Side-chain variants of a minibinder against a Sodalis ANR family transcriptional regulator

The starting design is an 83-residue minibinder that lays its first and third helices against a largely helical surface of its target, an ANR family transcriptional regulator from Sodalis. Every structure here is modelled, and every binding outcome is predicted from the modelled interface rather than measured.

Target sequence: MNRSLYAHIADSAAQCERHGHFDEAESLWRQASEQAVQQENRDWTALRARVCEARRRFLAACPARVKNGGVA

Starting design: SLSDAERRKLIEEYVEEQRELFLAKIKLIRKLVKGKPAPEGLKKKAFEKLEEIEKAVKKVTADTYEAFDDLIEKLEEIYEQFS

Structure prediction before any mutation:
């Protein structure tokens, strides 16, 4: 378990993103960007954070439809 | 609560925003692949895959917006290979 802090944070961000936790994923991608040494990694993670931000805003504005006839 | 028309408009806006971000990611990865010392065959495969992904990104519609979930994984794979 000798991976960099950047790698640990980025892995956590990707897992959160895959599970639909876009607010956590956005925060973690921005933290990964702060830890990145190479400019390419900073740019990549900043773009990943923006993708998560867009997903978060979309889900807040357009939540999934209720299928079980719940009270509207 | 949202009407079907209102939901579609929000999805269309989301798709356009994500399209712009994904095209920016592809540009970044092309620059990364171009600048890394790597075998010519490996770079050629990467550029071919990026072209395929770019075409898919441009084809996403409001009806297929979930495709971005798969496309990000494909971009991440290439990014990890060259980063």
């Amino acid at each position: 378990m000798n991976r960099s802090l950047y790698a640990h944070i980025a892995d956590s961000a990707a897992q959160c993103e895959r599970h639909g936790h876009f607010d956590e994923a956005e925060s973690l991608w921005r933290q990964a960007s702060e830890q990145a040494v190479q400019q390419e990694n900073r740019d990549w993670t900043a773009l990943r954070a923006r993708v998560c931000e867009a997903r978060r805003r979309f889900l807040a504005a357009c939540p999934a439809r209720v299928k079980n006839g719940g009270v509207a | 609560s949202l009407s079907d028309a209102e939901r579609r408009k929000l999805i269309e806006e989301y798709v356009e925003e994500q399209r712009e971000l994904f095209l920016a990611k592809i540009k970044l990865i092309r620059k990364l692949v171009k600048g890394k010392p790597a075998p010519e065959g490996l770079k050629k495969k990467a550029f071919e895959k990026l072209e395929e992904i770019e075409k898919a990104v441009k084809k996403v519609t409001a009806d297929t917006y979930e495709a971005f979930d798969d496309l990000i994984e494909k971009l991440e794979e290439i990014y990890e290979q060259f980063s």

Along helix 1, binder Leu10, Ile11 and Tyr14 meet the region around target Phe58 and Ala61, binder Gln18, Leu21 and Phe22 gather around target Val51, and binder Lys25, Leu28 and Ile29 reach target Trp44. From helix 3, binder Asp69, Glu73 and Glu76 form salt bridges with target Arg55, Arg18 and Arg48, respectively. Each trial makes one edit to the best design so far, called the parent sequence, and is ranked against it.

Trial 1 makes the edit Leu10→Trp in helix 1, and the calculations indicate that it disfavors complex formation. Both side chains rest against target Ala61, so the much larger indole finds no additional partner. The site may accommodate a compact aliphatic group more easily, although the contacts alone do not show why. Leucine stays.

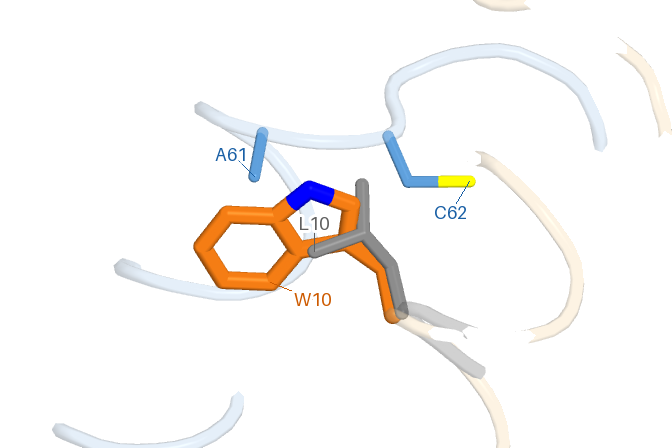
Binder Leu10→Trp is shown with the old side chain in gray, the new one in orange, and target Ala61 and Cys62 in blue. Here and below, any dashes link polar atoms that lie close in one sampled model; a bond that most other predictions lack is treated as absent in the text.

In trial 2, predicted binding after Tyr79→Phe in helix 3 is better than that of the parent sequence. The tyrosine hydrogen bonds to target Asn41 and the backbone of Glu40 while lying against Asn41 and Trp44. Phenylalanine gives up those bonds and touches all three residues, and binder Lys25 gains a hydrogen bond to the backbone of target Trp44. The hydroxyl thus appears dispensable, and the gain may reflect how the ring and its neighbors settle in this particular sequence. The edit is carried forward.

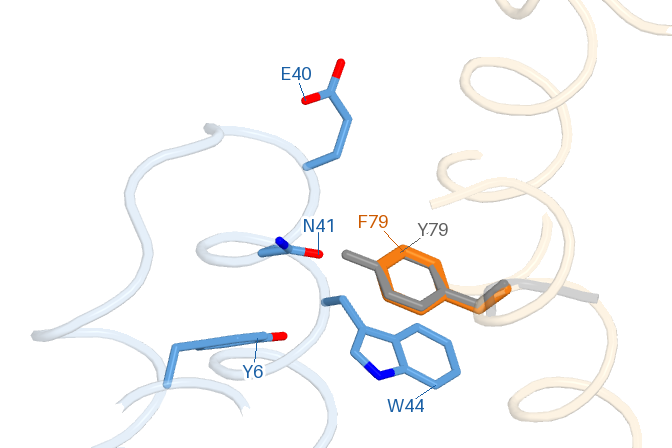
Binder Tyr79→Phe is shown with target Tyr6, Glu40, Asn41 and Trp44.

Under Ile11→Lys in helix 1, the edit of trial 3, modelled binding is improved. Either residue contacts target Phe58, and lysine forms no salt bridge, so the contacts leave the gain unexplained. One possibility is that a flexible, unbranched chain fits against the ring better than β-branched isoleucine does. Lys11 joins the parent sequence.

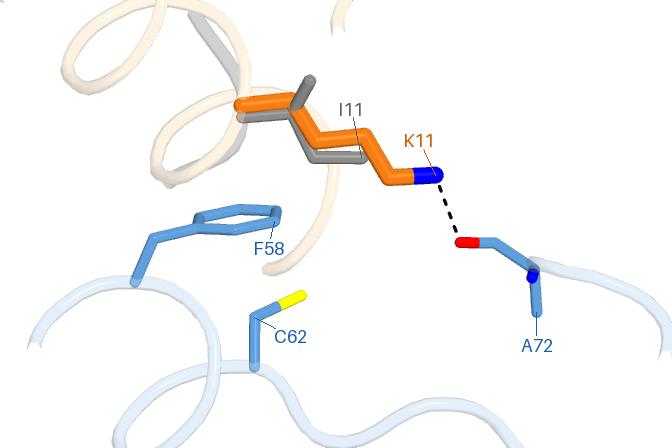
Binder Ile11→Lys is shown with target Phe58, Cys62 and Ala72.

Trial 4 introduces Glu76→Lys in helix 3, and predicted binding moves downward. Contact with target Trp44 survives, but the salt bridge to target Arg48 is lost and the new amine sits near target Arg18. Exchanging attraction for repulsion in this arginine-rich patch probably accounts for the result, and the glutamate is retained.

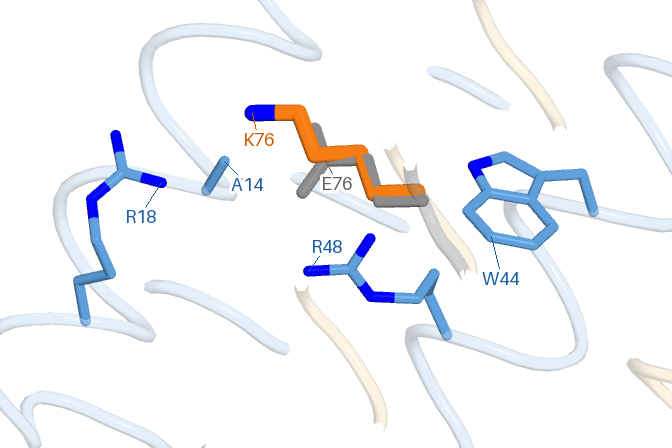
Binder Glu76→Lys is shown with target Ala14, Arg18, Trp44 and Arg48.

For trial 5, the calculations indicate that Lys25→Leu in helix 1 favors complex formation. Lysine lies along target Trp44, Leu47 and Arg48 and hydrogen bonds to the Trp44 backbone, but it also holds a positive charge close to that arginine. Leucine keeps only the contacts with Trp44 and Leu47. Nonpolar packing and relief of repulsion plausibly outweigh both the lost bond and a new approach of binder Glu80 to the similarly charged target Asp11. The edit is carried forward.

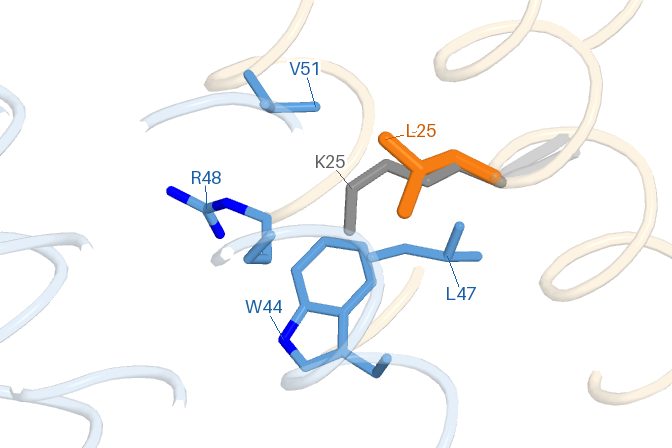
Binder Lys25→Leu is shown with target Trp44, Leu47, Arg48 and Val51.

In trial 6, computed binding after Lys11→Met is on par with that of the parent sequence. Methionine lies against target Phe58 as lysine does. Since an uncharged chain serves equally well, the advantage over isoleucine more likely comes from length or flexibility than from charge. Lys11 remains in place.

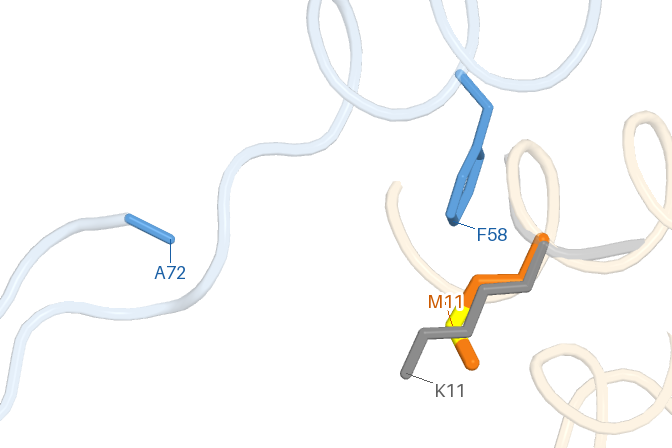
Binder Lys11→Met is shown with target Phe58 and Ala72.

Trial 7 places Glu17→Tyr in helix 1, and binding is predicted to be preserved. Tyrosine maintains the contact with target Ala54 but forfeits the salt bridge to target Arg57, while binder Gln18 also comes to touch Ala54. Either the bridge contributes little or the added packing offsets its loss. The edit is not adopted.

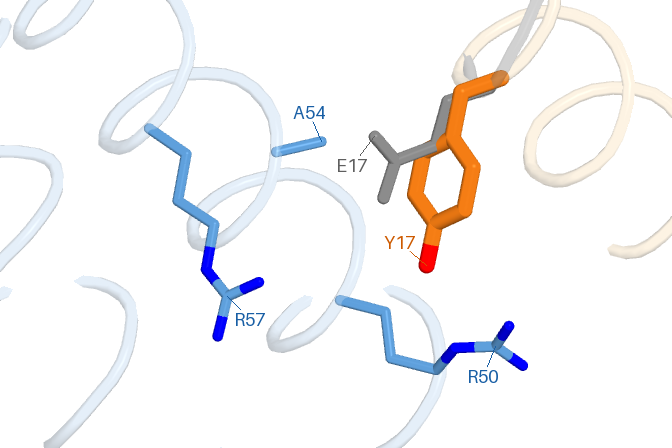
Binder Glu17→Tyr is shown with target Arg50, Ala54 and Arg57.

With Tyr65→Gln in helix 3, trial 8 shifts predicted binding in neither direction. The tyrosine ring meets target Phe58, whereas glutamine finds no lasting partner; farther along the helix, binder Phe79 picks up contacts with target Glu40 and Asn41. The ring at position 65 may be expendable because helix 1 also covers Phe58. The parent sequence is unchanged.

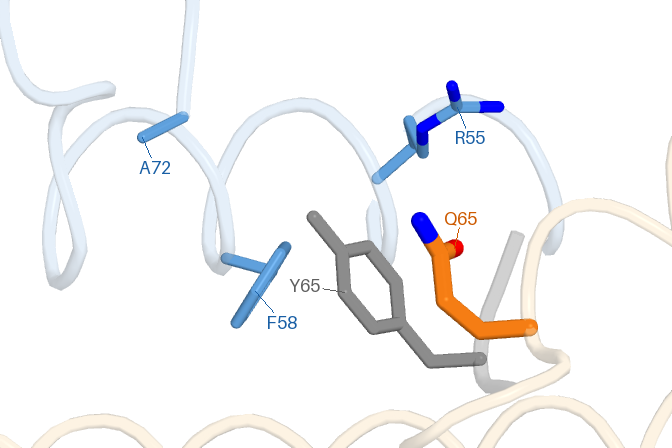
Binder Tyr65→Gln is shown with target Arg55, Phe58 and Ala72.

In trial 9, the calculations indicate that Phe79→Tyr, a return to the starting residue, is neutral toward complex formation. The tyrosine again hydrogen bonds to target Glu40 and Asn41, and both rings contact target Trp44. The preference seen in trial 2 therefore does not recur now that binder positions 11 and 25 have changed, which argues against any general penalty for the hydroxyl. Phe79 is kept.

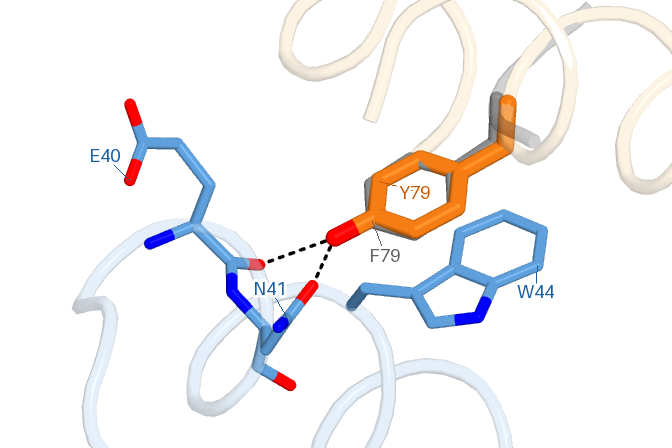
Binder Phe79→Tyr is shown with target Glu40, Asn41 and Trp44.

After Glu17→Asn in trial 10, modelled binding matches that of the parent sequence. The shorter, neutral amide only grazes target Ala54 and cannot form the salt bridge with target Arg57, while binder Gln18 again gains contact with Ala54. This suggests that tyrosine's bulk is not what sustains the interface in trial 7. Glu17 stays.

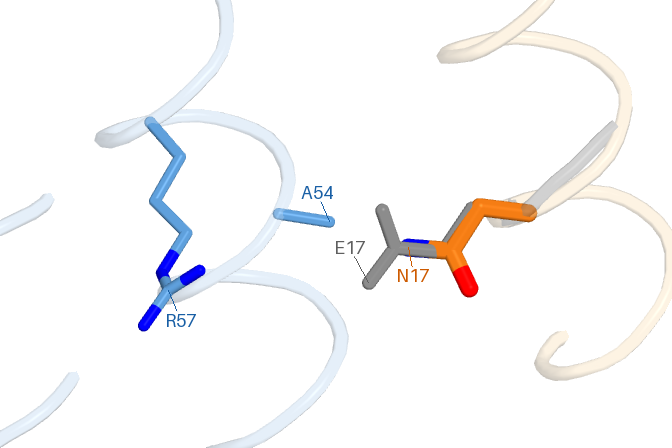
Binder Glu17→Asn is shown with target Ala54 and Arg57.

Under Phe79→Met in trial 11, expected binding is preserved. The flexible thioether side chain takes over the ring's contact with target Trp44, implying that a nonpolar surface is sufficient here and need not be aromatic. The parent sequence keeps phenylalanine.

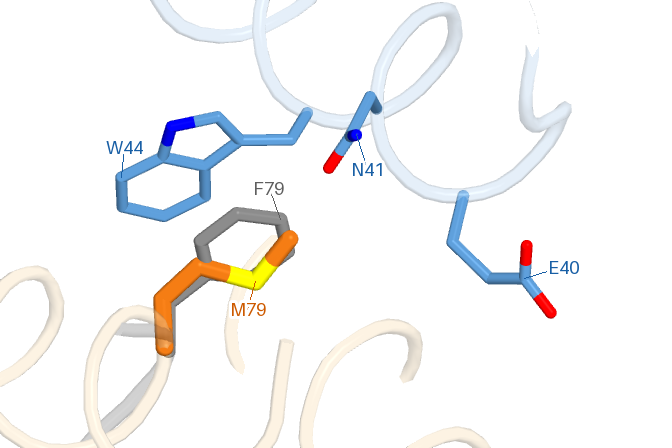
Binder Phe79→Met is shown with target Glu40, Asn41 and Trp44.

Trial 12 makes the edit Glu66→Ser in helix 3, and predicted binding stays level. The glutamate only brushes target Arg55 and Val71, and serine makes no persistent contact. Unlike binder Glu76, this acid has no salt bridge to lose, which may be why its charge can be removed without evident cost. The edit is set aside.

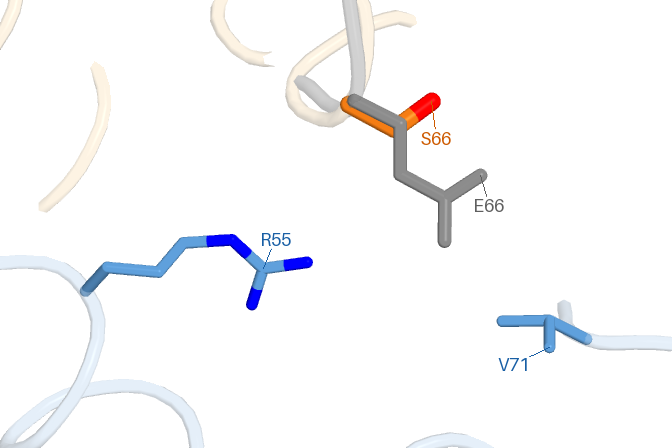
Binder Glu66→Ser is shown with target Arg55 and Val71.

The calculations for trial 13 indicate that Phe79→Trp neither favors nor disfavors complex formation. The indole holds the contact with target Trp44 and extends to target Glu40. There appears to be room for a larger ring at this end of helix 3, but little reward for filling it, and Phe79 remains.

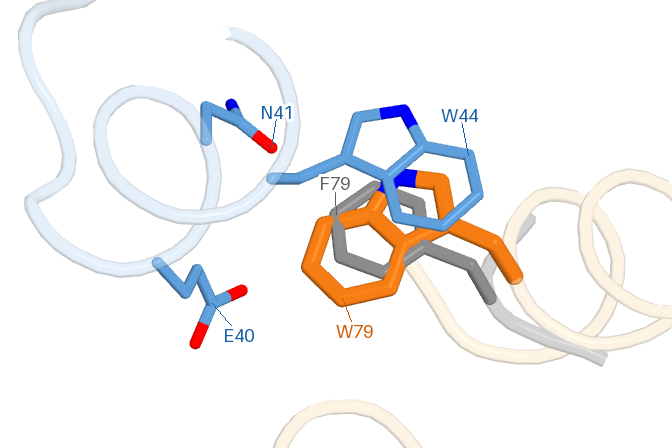
Binder Phe79→Trp is shown with target Glu40, Asn41 and Trp44.

In trial 14, computed binding after Leu21→Tyr in helix 1 is comparable to that of the parent sequence. Both residues sit against target Arg50 and Val51, and binder Gln18 adds a contact with target Ala54. The phenol makes no hydrogen bond to the target and seems simply to do the same packing job as leucine, which is retained.

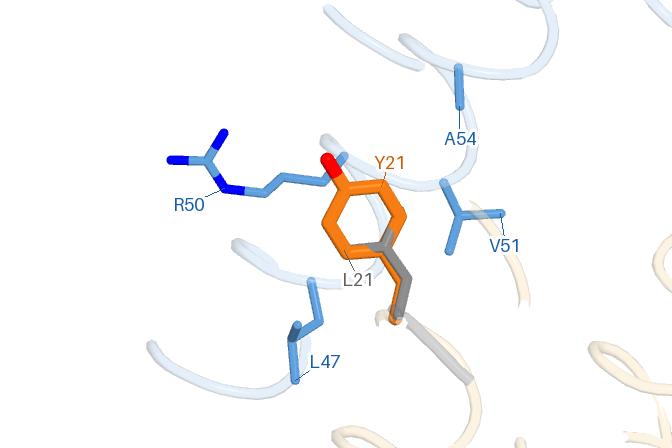
Binder Leu21→Tyr is shown with target Leu47, Arg50, Val51 and Ala54.

Modelled binding under Glu17→Ser, in trial 15, is maintained. Serine scarcely reaches target Ala54, and the salt bridge to target Arg57 disappears, this time with no contact gained elsewhere. Taken with the tyrosine and asparagine variants, this suggests that the bridge is worth little, as is common for ion pairs that compete with water. The parent sequence keeps Glu17.

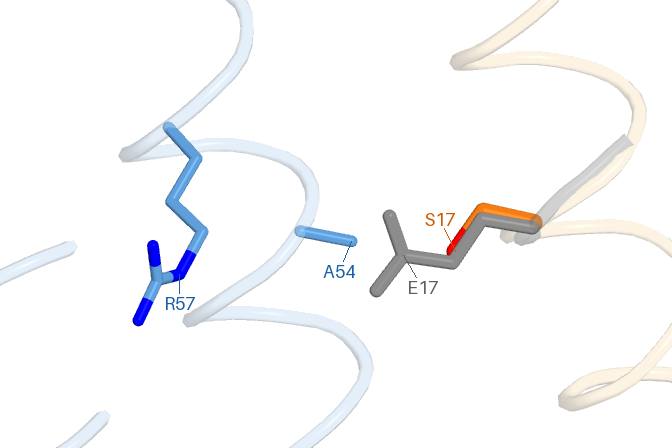
Binder Glu17→Ser is shown with target Ala54 and Arg57.

Trial 16 introduces Leu10→Ile, and predicted binding shows no clear movement. Leucine touches target Ala61 and Cys62, whereas its isomer touches target Phe58 and Ala61, and binder Leu2 loses its own contact with Cys62. Set beside the tryptophan variant, this suggests that size matters more than branching at position 10. Leucine is kept.

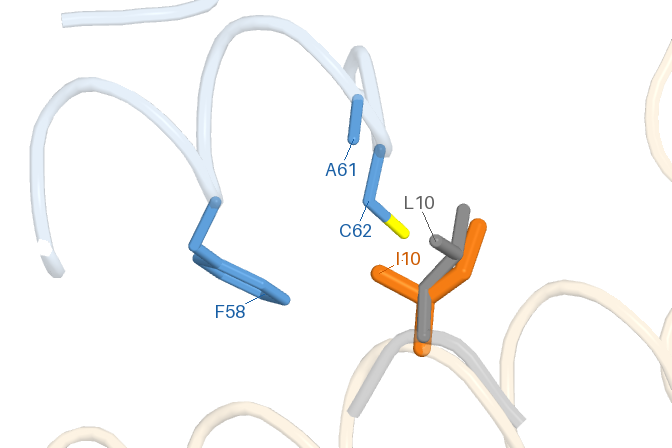
Binder Leu10→Ile is shown with target Phe58, Ala61 and Cys62.

In trial 17, the calculations find Arg7→Glu, early in helix 1, neutral toward complex formation. Arginine contacts target Cys62 and Arg65 and hydrogen bonds to the backbone of target Pro63, at the price of placing its charge near Arg65. Glutamate retains only the Cys62 contact. Binder Asp4 also loses its salt bridge to target Arg65, and binder Leu10 parts from target Cys62. Relief of repulsion may balance these losses, or this edge of the interface may contribute little. Arg7 stays.

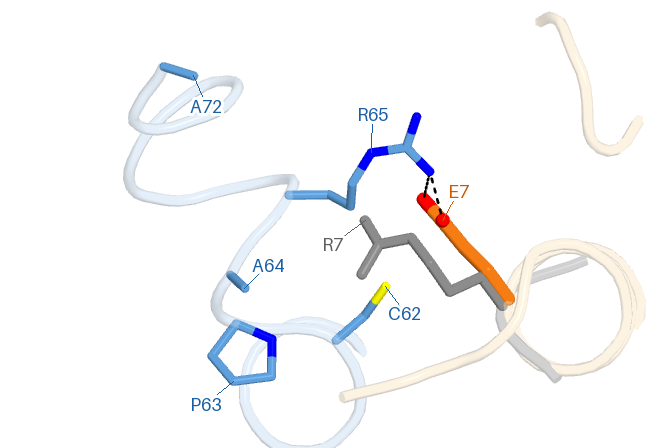
Binder Arg7→Glu is shown with target Cys62, Pro63, Ala64, Arg65 and Ala72.

After Tyr14→Ile in helix 1, the edit of trial 18, predicted binding is on par with that of the parent sequence. Isoleucine still meets target Ala54 and Phe58 but exchanges Arg55 for Arg57. Binder Val15 and Ala62 gain contact with target Phe58, and binder Arg7 shifts from target Cys62 to Ala61, while binder Leu2 and Asp4 lose their respective links to target Cys62 and Arg65. The gains and losses appear to cancel, and the edit is not adopted.

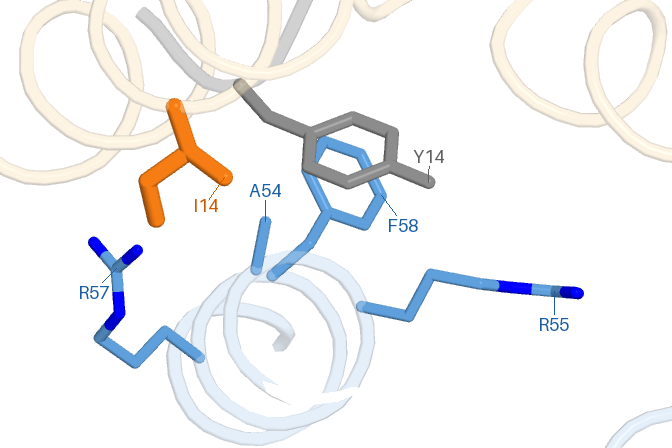
Binder Tyr14→Ile is shown with target Ala54, Arg55, Arg57 and Phe58.

The best design in the series is the parent sequence established in trial 5, which carries Ile11→Lys, Lys25→Leu and Tyr79→Phe. It ranks far above the starting design in predicted binding, and its interface is modelled with confidence.

Final design: SLSDAERRKLKEEYVEEQRELFLALIKLIRKLVKGKPAPEGLKKKAFEKLEEIEKAVKKVTADTYEAFDDLIEKLEEIFEQFS

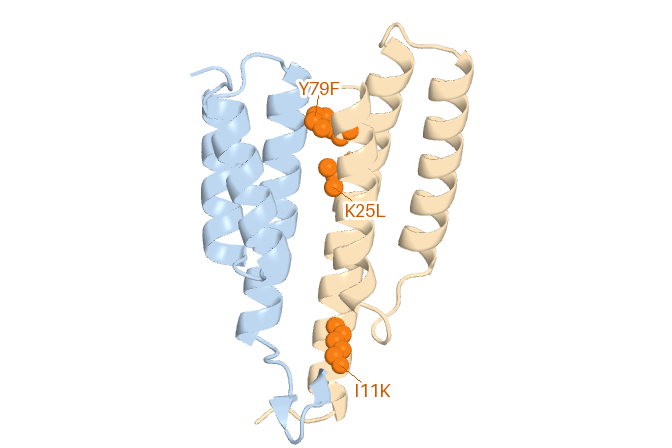
The whole final complex is shown with the target in pale blue, the binder in pale orange, and the side chains that differ from the start as orange spheres.

For this target, the predictions favor a binder that covers the nonpolar strip formed by target Trp44, Leu47, Val51, Ala54, Phe58 and Ala61 and offers acids to the arginines alongside it. On binder helix 1, they favor leucine over lysine at position 25, a long unbranched chain such as lysine or methionine at position 11, and a medium-sized aliphatic residue at position 10. On helix 3, they favor glutamate at position 76, which pairs with target Arg18 and Arg48 in the final model. Binder position 79 suits a sizeable hydrophobic group against target Trp44, with phenylalanine, tyrosine, methionine and tryptophan ranking alike in the final background. The salt bridges of binder Asp69 and Glu73 and the packing of binder Gln18, Phe22, Ala24, Leu28, Ile29 and Ile72 also belong to the modelled interface, although no trial tests them.

Binder positions 7, 14, 17, 21, 65 and 66 tolerate the replacements tried, at least singly, so a contact in the model does not by itself mark a residue as essential. What the predictions advise against is tryptophan at binder position 10, isoleucine at position 11, and a positive charge at position 25 or 76, where it faces the target's arginines.